Biochemist: The target is a bacterial transcription factor zinc-finger domain-containing protein: MNKRMKMCPACQQGYLYHSKPKYLHDEIILCDECDAVWLKGMNIFYGEYEKDFYSYVPFMESQGITSECIWEGDLFDHPYYEDENSNDMD

The starting antibody Fv has heavy (H:) and light (L:) chains, each numbered sequentially: VH: EVQLVQSGAEVKKPGASVKVSCKASGYTFTSSWMHWVRQAPGQGLEWIGGIYPRSGSTIYRRKFQGRVTMTADTSTSTVYMELSSLRSEDTAVYYCARRQFRQLDYWGQGTLVTVSS VL: DVQVTQSPSSLSASVGDRVTITCRSSQSLLDEDGEILLSWYLHKPGKAPQLLIYEASNRASGVPDRFSGSGSGTDFTLTISSLQPEDFATYYCMQSVRTPPTFGQGTKVEIK

Structural biologist: All structures here, and every verdict on whether binding rises, falls or holds, are computed rather than measured.

Biochemist: What happens to binding with L:Leu37→Arg, in CDR-L1?

Structural biologist: It likely goes up, making this variant the reference, the design we build on. Leucine has no consistent target contact, while arginine just reaches target Asp32. A positive charge near that acid plausibly helps.

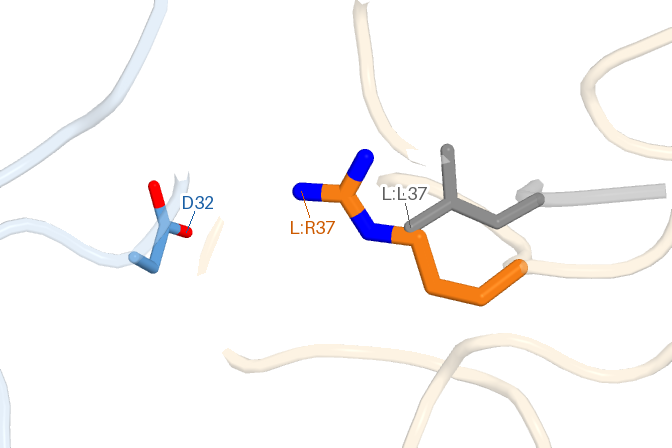
L:Leu37→Arg near target Asp32, with the old side chain gray, the new one orange and the target blue. These views use one predicted model apiece and draw its polar contacts as dashes; the description keeps to bonds found in a majority of the models.

Biochemist: Do H:Ser55→Met and H:Ile59→Phe, in CDR-H2, bring stronger binding than the reference?

Structural biologist: No, predicted binding weakens sharply. The serine hydrogen-bonds to target Asp35, and the isoleucine rests against target Trp71. Larger side chains may crowd this patch, but the variant cannot be placed reliably on the target.

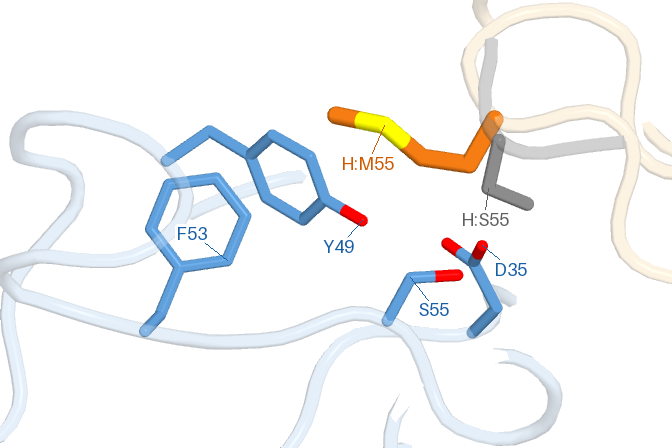
H:Ser55→Met with target Asp35, Tyr49 and Phe53.

Biochemist: Should H:Gln100→Lys in CDR-H3 with L:Asp33→Tyr in CDR-L1 count as a gain-of-binding variant?

Structural biologist: No, it is predicted to lose binding. Lysine still touches target Gln13 but lacks glutamine's hydrogen bond to it. Tyrosine keeps contact with target Met5 and Tyr15, adds Tyr17 and removes a negative charge near Asp32. The lost bond may outweigh those changes, though neither replacement is tested alone.

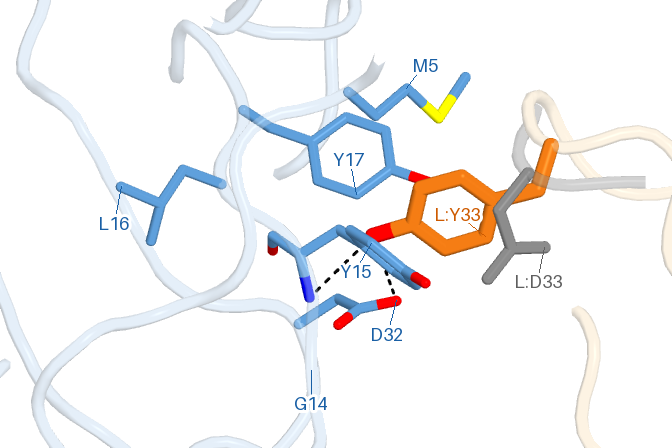
L:Asp33→Tyr with target Met5, Tyr15, Tyr17 and Asp32.

Biochemist: Would adopting H:Ser57→Ile in CDR-H2, with H:Arg99→Gln and H:Phe101→Trp in CDR-H3, improve our hit?

Structural biologist: No, a large setback is predicted, with no dependable bound structure. In the reference, the serine hydrogen-bonds to target Asp35 and the Val57 backbone, the arginine salt-bridges target Glu33, and the phenylalanine lies against target Gln13. Disturbing any of these could be costly.

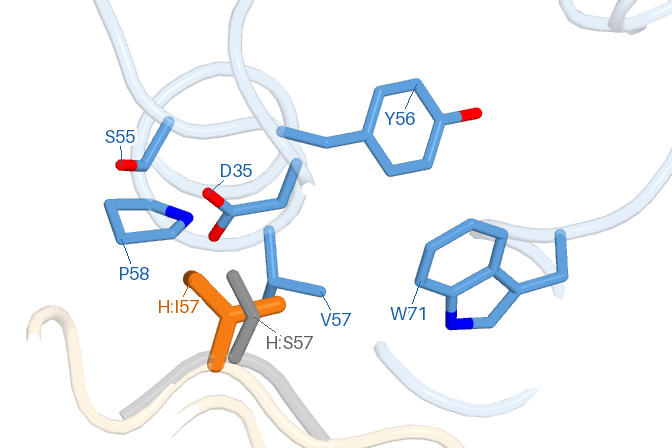
H:Ser57→Ile overlaid on the reference pose, with target Asp35, Val57 and Trp71.

Biochemist: What happens to binding with H:Trp33→His, in CDR-H1?

Structural biologist: It likely drops steeply. Tryptophan both hydrogen-bonds to the backbone of target Glu33 and packs against target Trp71. Histidine's smaller ring probably cannot do both, although its placement is uncertain.

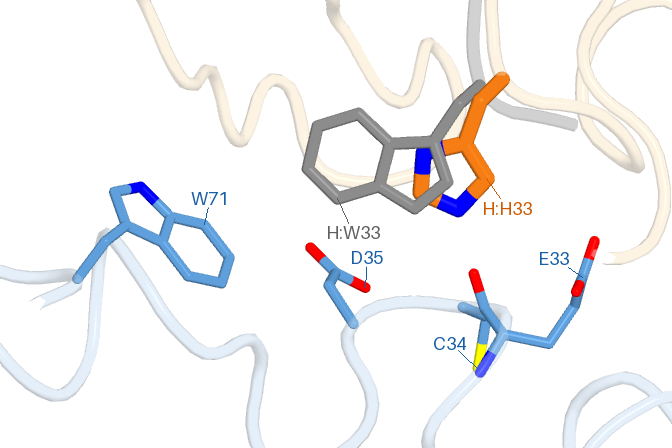
H:Trp33→His overlaid on the reference pose, with target Glu33, Cys34 and Trp71.

Biochemist: Does L:Glu32→Ser, in CDR-L1, strengthen binding?

Structural biologist: No, predicted binding roughly matches the reference, which stays. Glutamate leans on target Tyr17, whereas serine only grazes it and the stretch from Phe76 to Pro79. Shifts elsewhere may cancel out: L:Asp33 gains a hydrogen bond to target Tyr17, for example, while H:Ser57 loses one to target Val57.

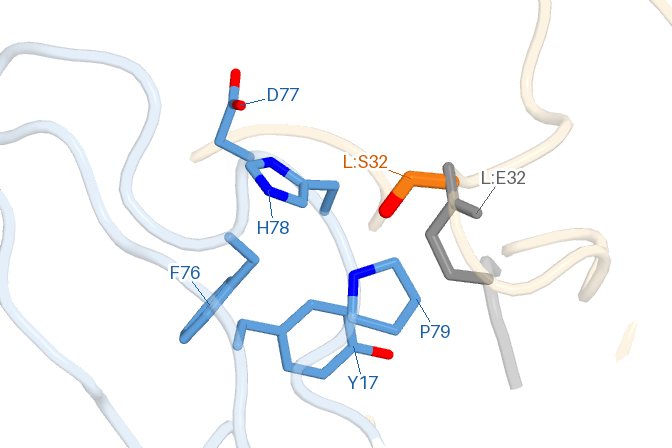
L:Glu32→Ser with target Tyr17 and Phe76 through Pro79.

Biochemist: Is H:Trp33→Val with H:Arg102→Lys, in CDR-H3, a gain-of-binding variant?

Structural biologist: No, it shows a large computed loss and no trustworthy pose. Valine lacks the tryptophan ring that spans target Glu33 and Trp71, and lysine alters the side chain that salt-bridges target Asp32. The histidine result makes the missing tryptophan a plausible cause.

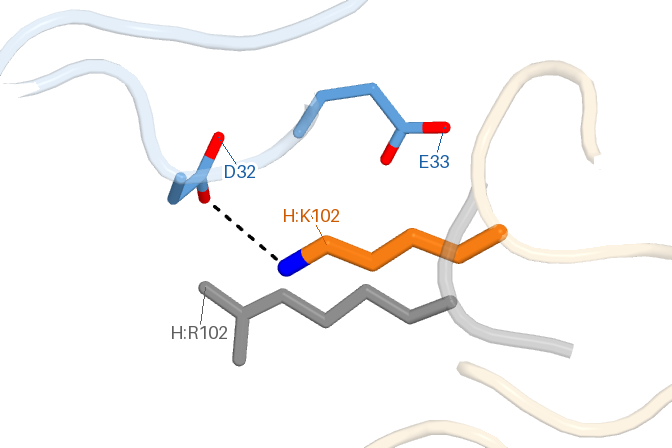
H:Arg102→Lys with target Asp32 and Glu33.

Biochemist: Would swapping the reference for a variant with H:Ser55→Ala and, in CDR-L1, L:Asp31→Asn improve our hit?

Structural biologist: Yes, an improvement is predicted, and both carry forward. Alanine trades the hydrogen bond to target Asp35 for packing against Tyr49. Asparagine removes a negative charge near target Asp32 and hydrogen-bonds to Tyr17, while H:Arg102 gains a salt bridge to target Glu33. Reduced repulsion may contribute, but this step cannot divide the credit.

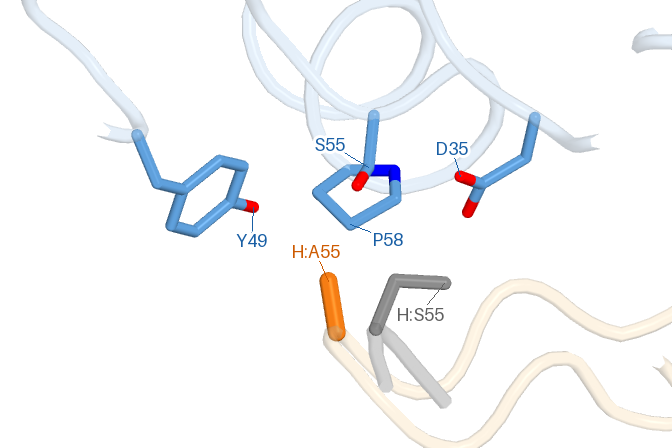
H:Ser55→Ala with target Asp35, Tyr49 and Pro58.

Biochemist: What happens to binding with H:Ser57→His and H:Arg102→Lys?

Structural biologist: It likely falls a long way, and the complex is not reliably modelled. The small serine fits against target Asp35 and Val57, hydrogen-bonding to both, so a ring may not fit. Lysine could also disturb arginine's salt bridges to target Asp32 and Glu33.

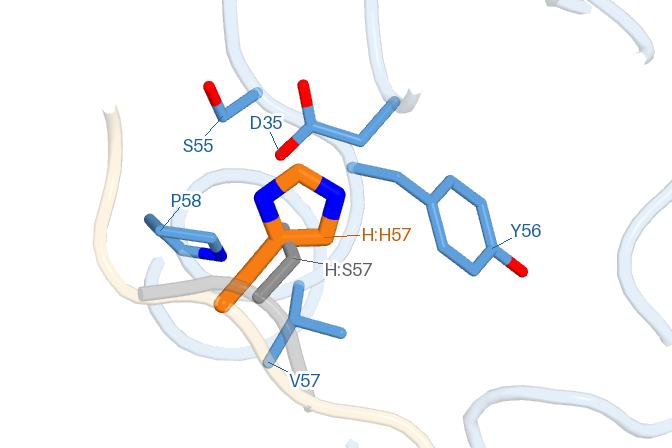
H:Ser57→His overlaid on the reference pose, with target Asp35, Val57 and Pro58.

Biochemist: Do H:Arg102→Tyr, L:Asn31→Leu and L:Glu32→Asp together bring stronger binding?

Structural biologist: No, binding is expected to weaken greatly. No clear pose emerges, but tyrosine cannot salt-bridge target Asp32 and Glu33, and leucine's side chain cannot hydrogen-bond to target Tyr17. Aspartate also shortens the side chain that reaches target Tyr17 and Pro79.

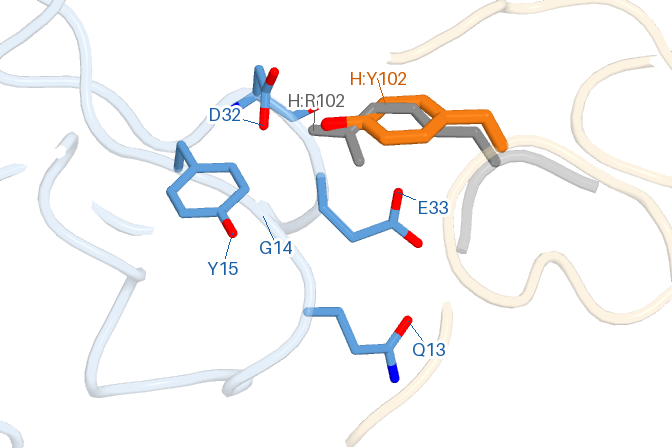
H:Arg102→Tyr from the triple variant, overlaid on the reference pose near target Asp32 and Glu33.

Biochemist: Should H:Arg102→Tyr alone be considered a gain of binding?

Structural biologist: No, it suffices for a large predicted loss, again without a settled pose. Arginine pairs with both target Asp32 and Glu33, so I infer that a bulky, neutral ring suits this acidic loop poorly.

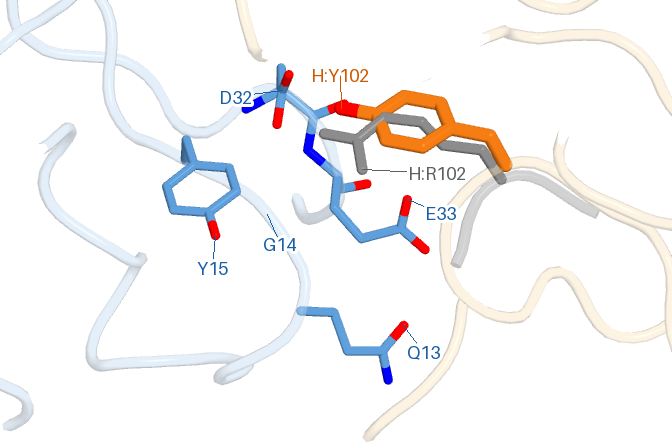
H:Arg102→Tyr overlaid on the reference pose, with target Gln13, Tyr15, Asp32 and Glu33.

Biochemist: Would H:Tyr52→Phe and H:Arg54→Gly in CDR-H2, plus L:Glu32→Phe, improve our hit?

Structural biologist: No, the prediction is a major setback, with the binding geometry unresolved. Glycine removes a salt bridge to target Asp35 and packing against Phe53, making it a natural suspect. However, the tyrosine's contacts with target Cys34 and Asp35, or the glutamate's with Tyr17 and Pro79, could also change.

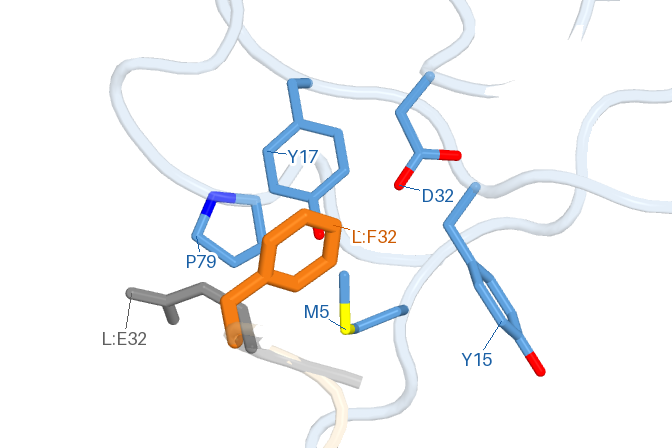
L:Glu32→Phe overlaid on the reference pose, with target Met5, Tyr17 and Pro79.

Biochemist: What happens to binding with H:Phe101→Leu?

Structural biologist: It likely goes down substantially. Leucine retains the packing against target Gln13 and the backbone hydrogen bond to Glu33, but the backbone bond to Gln13 disappears. The aromatic ring may help position CDR-H3, though the contacts hardly explain so large a drop.

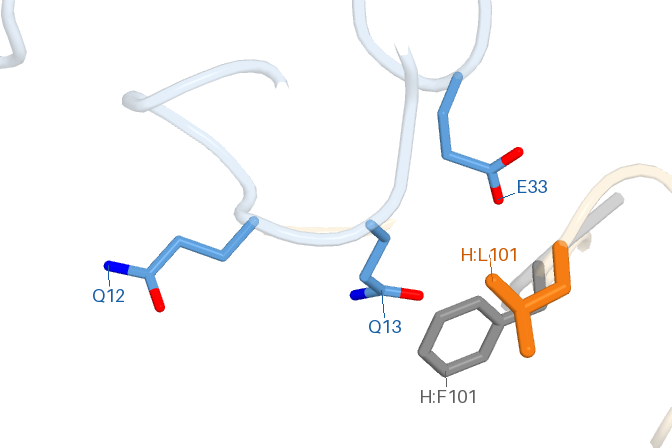
H:Phe101→Leu with target Gln12, Gln13 and Glu33.

Biochemist: Does H:Trp33→Ile give stronger binding than the reference?

Structural biologist: No, computed binding is far weaker, with no credible placement. Isoleucine's side chain cannot hydrogen-bond to target Glu33 and offers target Trp71 less surface. Taken with histidine, this suggests that neither hydrophobicity nor a small aromatic donor is enough.

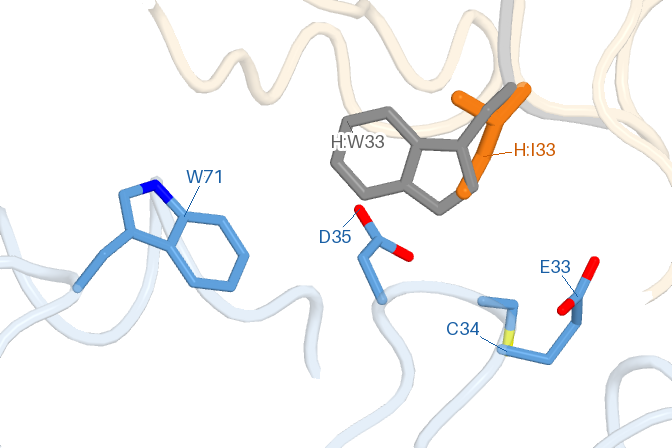
H:Trp33→Ile overlaid on the reference pose, with target Glu33, Cys34 and Trp71.

Biochemist: Is the combination of H:Arg102→Asn, L:Asp33→Phe and L:Arg37→Asn a gain-of-binding variant?

Structural biologist: No, a heavy loss is predicted, and its contacts are uncertain. Both arginines salt-bridge target Asp32 in the reference, so neutral asparagines probably leave that acid without partners. Phenylalanine also adds bulk where aspartate meets target Met5 and Tyr15.

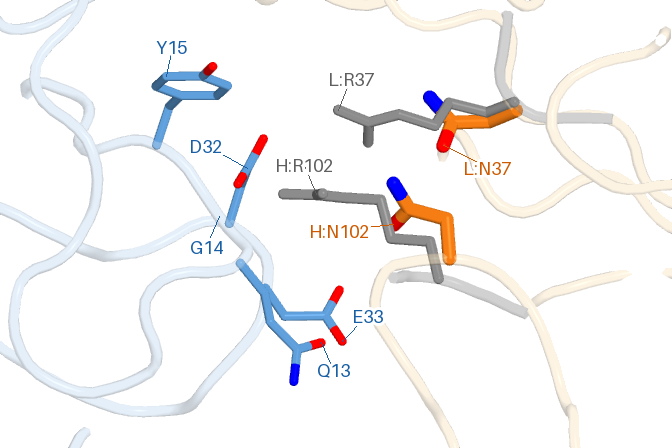
H:Arg102→Asn and L:Arg37→Asn overlaid on the reference pose, with target Asp32 and Glu33.

Biochemist: Would L:Glu32→Phe alone improve our hit?

Structural biologist: No, it is a predicted lateral change, so the reference stays. Phenylalanine keeps contact with target Tyr17 and Pro79 and adds Met5, without evident benefit. This points to the CDR-H2 replacements as the trouble in the earlier triple containing it.

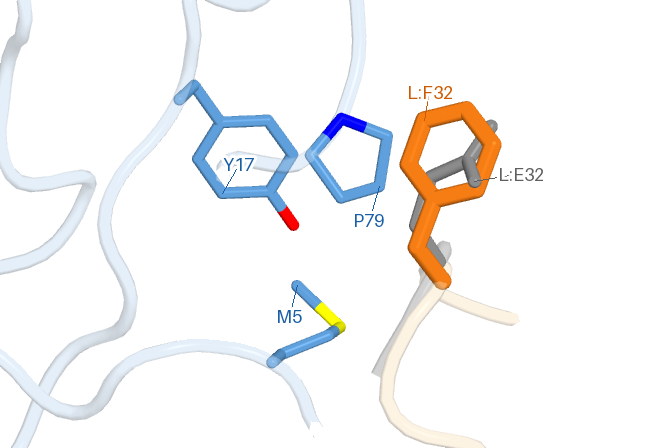
L:Glu32→Phe with target Met5, Tyr17 and Pro79.

Biochemist: What happens to binding with H:Ala55→Ser, H:Arg102→Lys and L:Asp33→Gly?

Structural biologist: It likely goes up, and this becomes the reference. Serine gives up target Tyr49, regains the Asp35 hydrogen bond and touches Pro58. Lysine lacks arginine's salt bridges, but lies against target Asp32, hydrogen-bonds to its backbone and keeps the backbone bond to Glu33. Glycine loses most packing against target Met5 and Tyr15 but removes a negative charge near Asp32, which may help.

No single replacement can be credited. Still, lysine's acceptance here suggests that its earlier pairings suffer mainly from the replacements at H:Trp33 and H:Ser57.

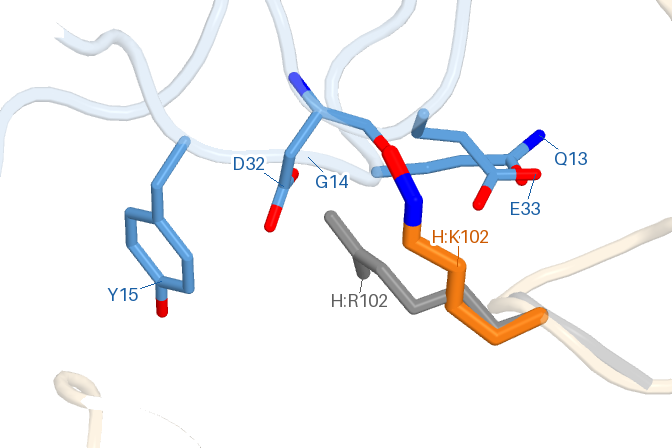
H:Arg102→Lys with target Gln13, Tyr15, Asp32 and Glu33.

Biochemist: Do H:Tyr52→Asn and H:Ser55→Asp bring stronger binding?

Structural biologist: No, predicted binding weakens markedly. Tyrosine covers target Cys34 and Asp35, whereas asparagine only brushes Cys34. Aspartate touches target Ser55 and Pro58 but lacks the hydrogen bond to Asp35. Despite some new contacts elsewhere, H:Arg54 and H:Ser57 lose their bonds to target Asp35 too, and H:Trp33 leaves target Trp71. Charge repulsion, lost ring packing or both may unsettle this network.

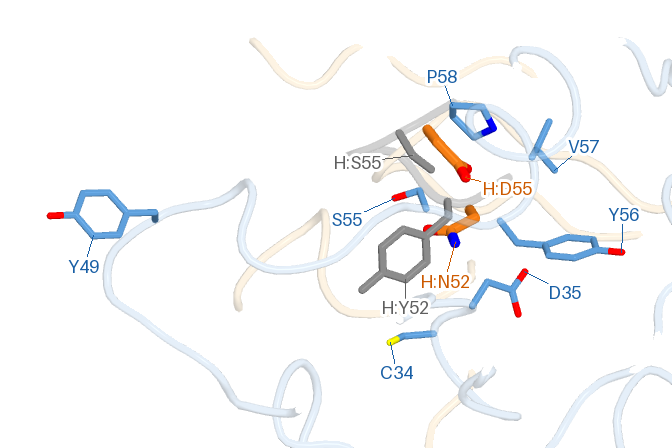
H:Ser55→Asp and H:Tyr52→Asn with target Cys34, Asp35, Ser55 and Pro58.

Biochemist: Which design ranks highest overall?

Structural biologist: The one differing from the start by H:Arg102→Lys, L:Asp31→Asn, L:Asp33→Gly and L:Leu37→Arg. Its predicted binding is far better than the starting design's, with moderate confidence in the modelled interface.

Its sequence is: VH: EVQLVQSGAEVKKPGASVKVSCKASGYTFTSSWMHWVRQAPGQGLEWIGGIYPRSGSTIYRRKFQGRVTMTADTSTSTVYMELSSLRSEDTAVYYCARRQFKQLDYWGQGTLVTVSS VL: DVQVTQSPSSLSASVGDRVTITCRSSQSLLNEGGEIRLSWYLHKPGKAPQLLIYEASNRASGVPDRFSGSGSGTDFTLTISSLQPEDFATYYCMQSVRTPPTFGQGTKVEIK

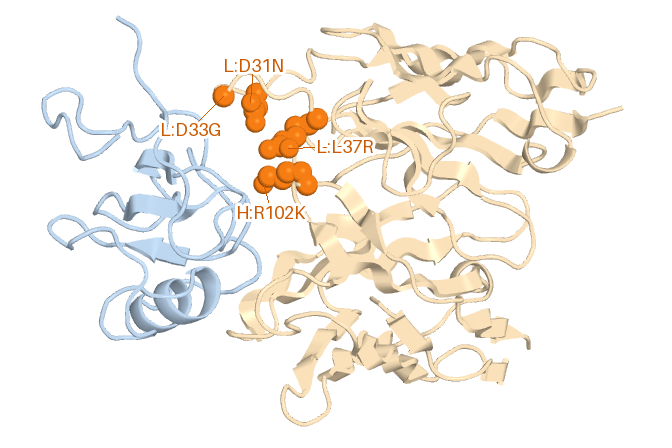
The final complex, with the target pale blue, the binder pale orange and side chains that differ from the start as orange spheres.

Biochemist: What does this target want from a binder?

Structural biologist: The predictions favor a heavy chain that surrounds the target's acidic loop, Asp32 through Asp35, with positive charges and hydrogen-bond donors. H:Arg54 pairs with target Asp35, H:Arg99 pairs with target Glu33, and lysine or arginine at H:102 meets target Asp32. Small residues suit the space beside target Asp35: serine at H:57, and serine or alanine at H:55.

Single replacements support keeping the aromatic H:Trp33, against target Glu33 and Trp71, and H:Phe101, against target Gln13. H:Tyr52 and H:Ile59 add packing, and H:Gln100 adds a hydrogen bond. The evidence for those three, the two arginines and the serines comes only from contacts and combined replacements.

The light chain makes no steady contact in the final model. It appears to do best with less negative charge near target Asp32, while L:32 tolerates glutamate, serine or phenylalanine. The predictions argue against shrinking H:Trp33 or H:Phe101 and against tyrosine at H:102. More tentatively, they disfavor bulk at H:55 or H:57, and removing positive charges or adding acids beside the target's acidic loop.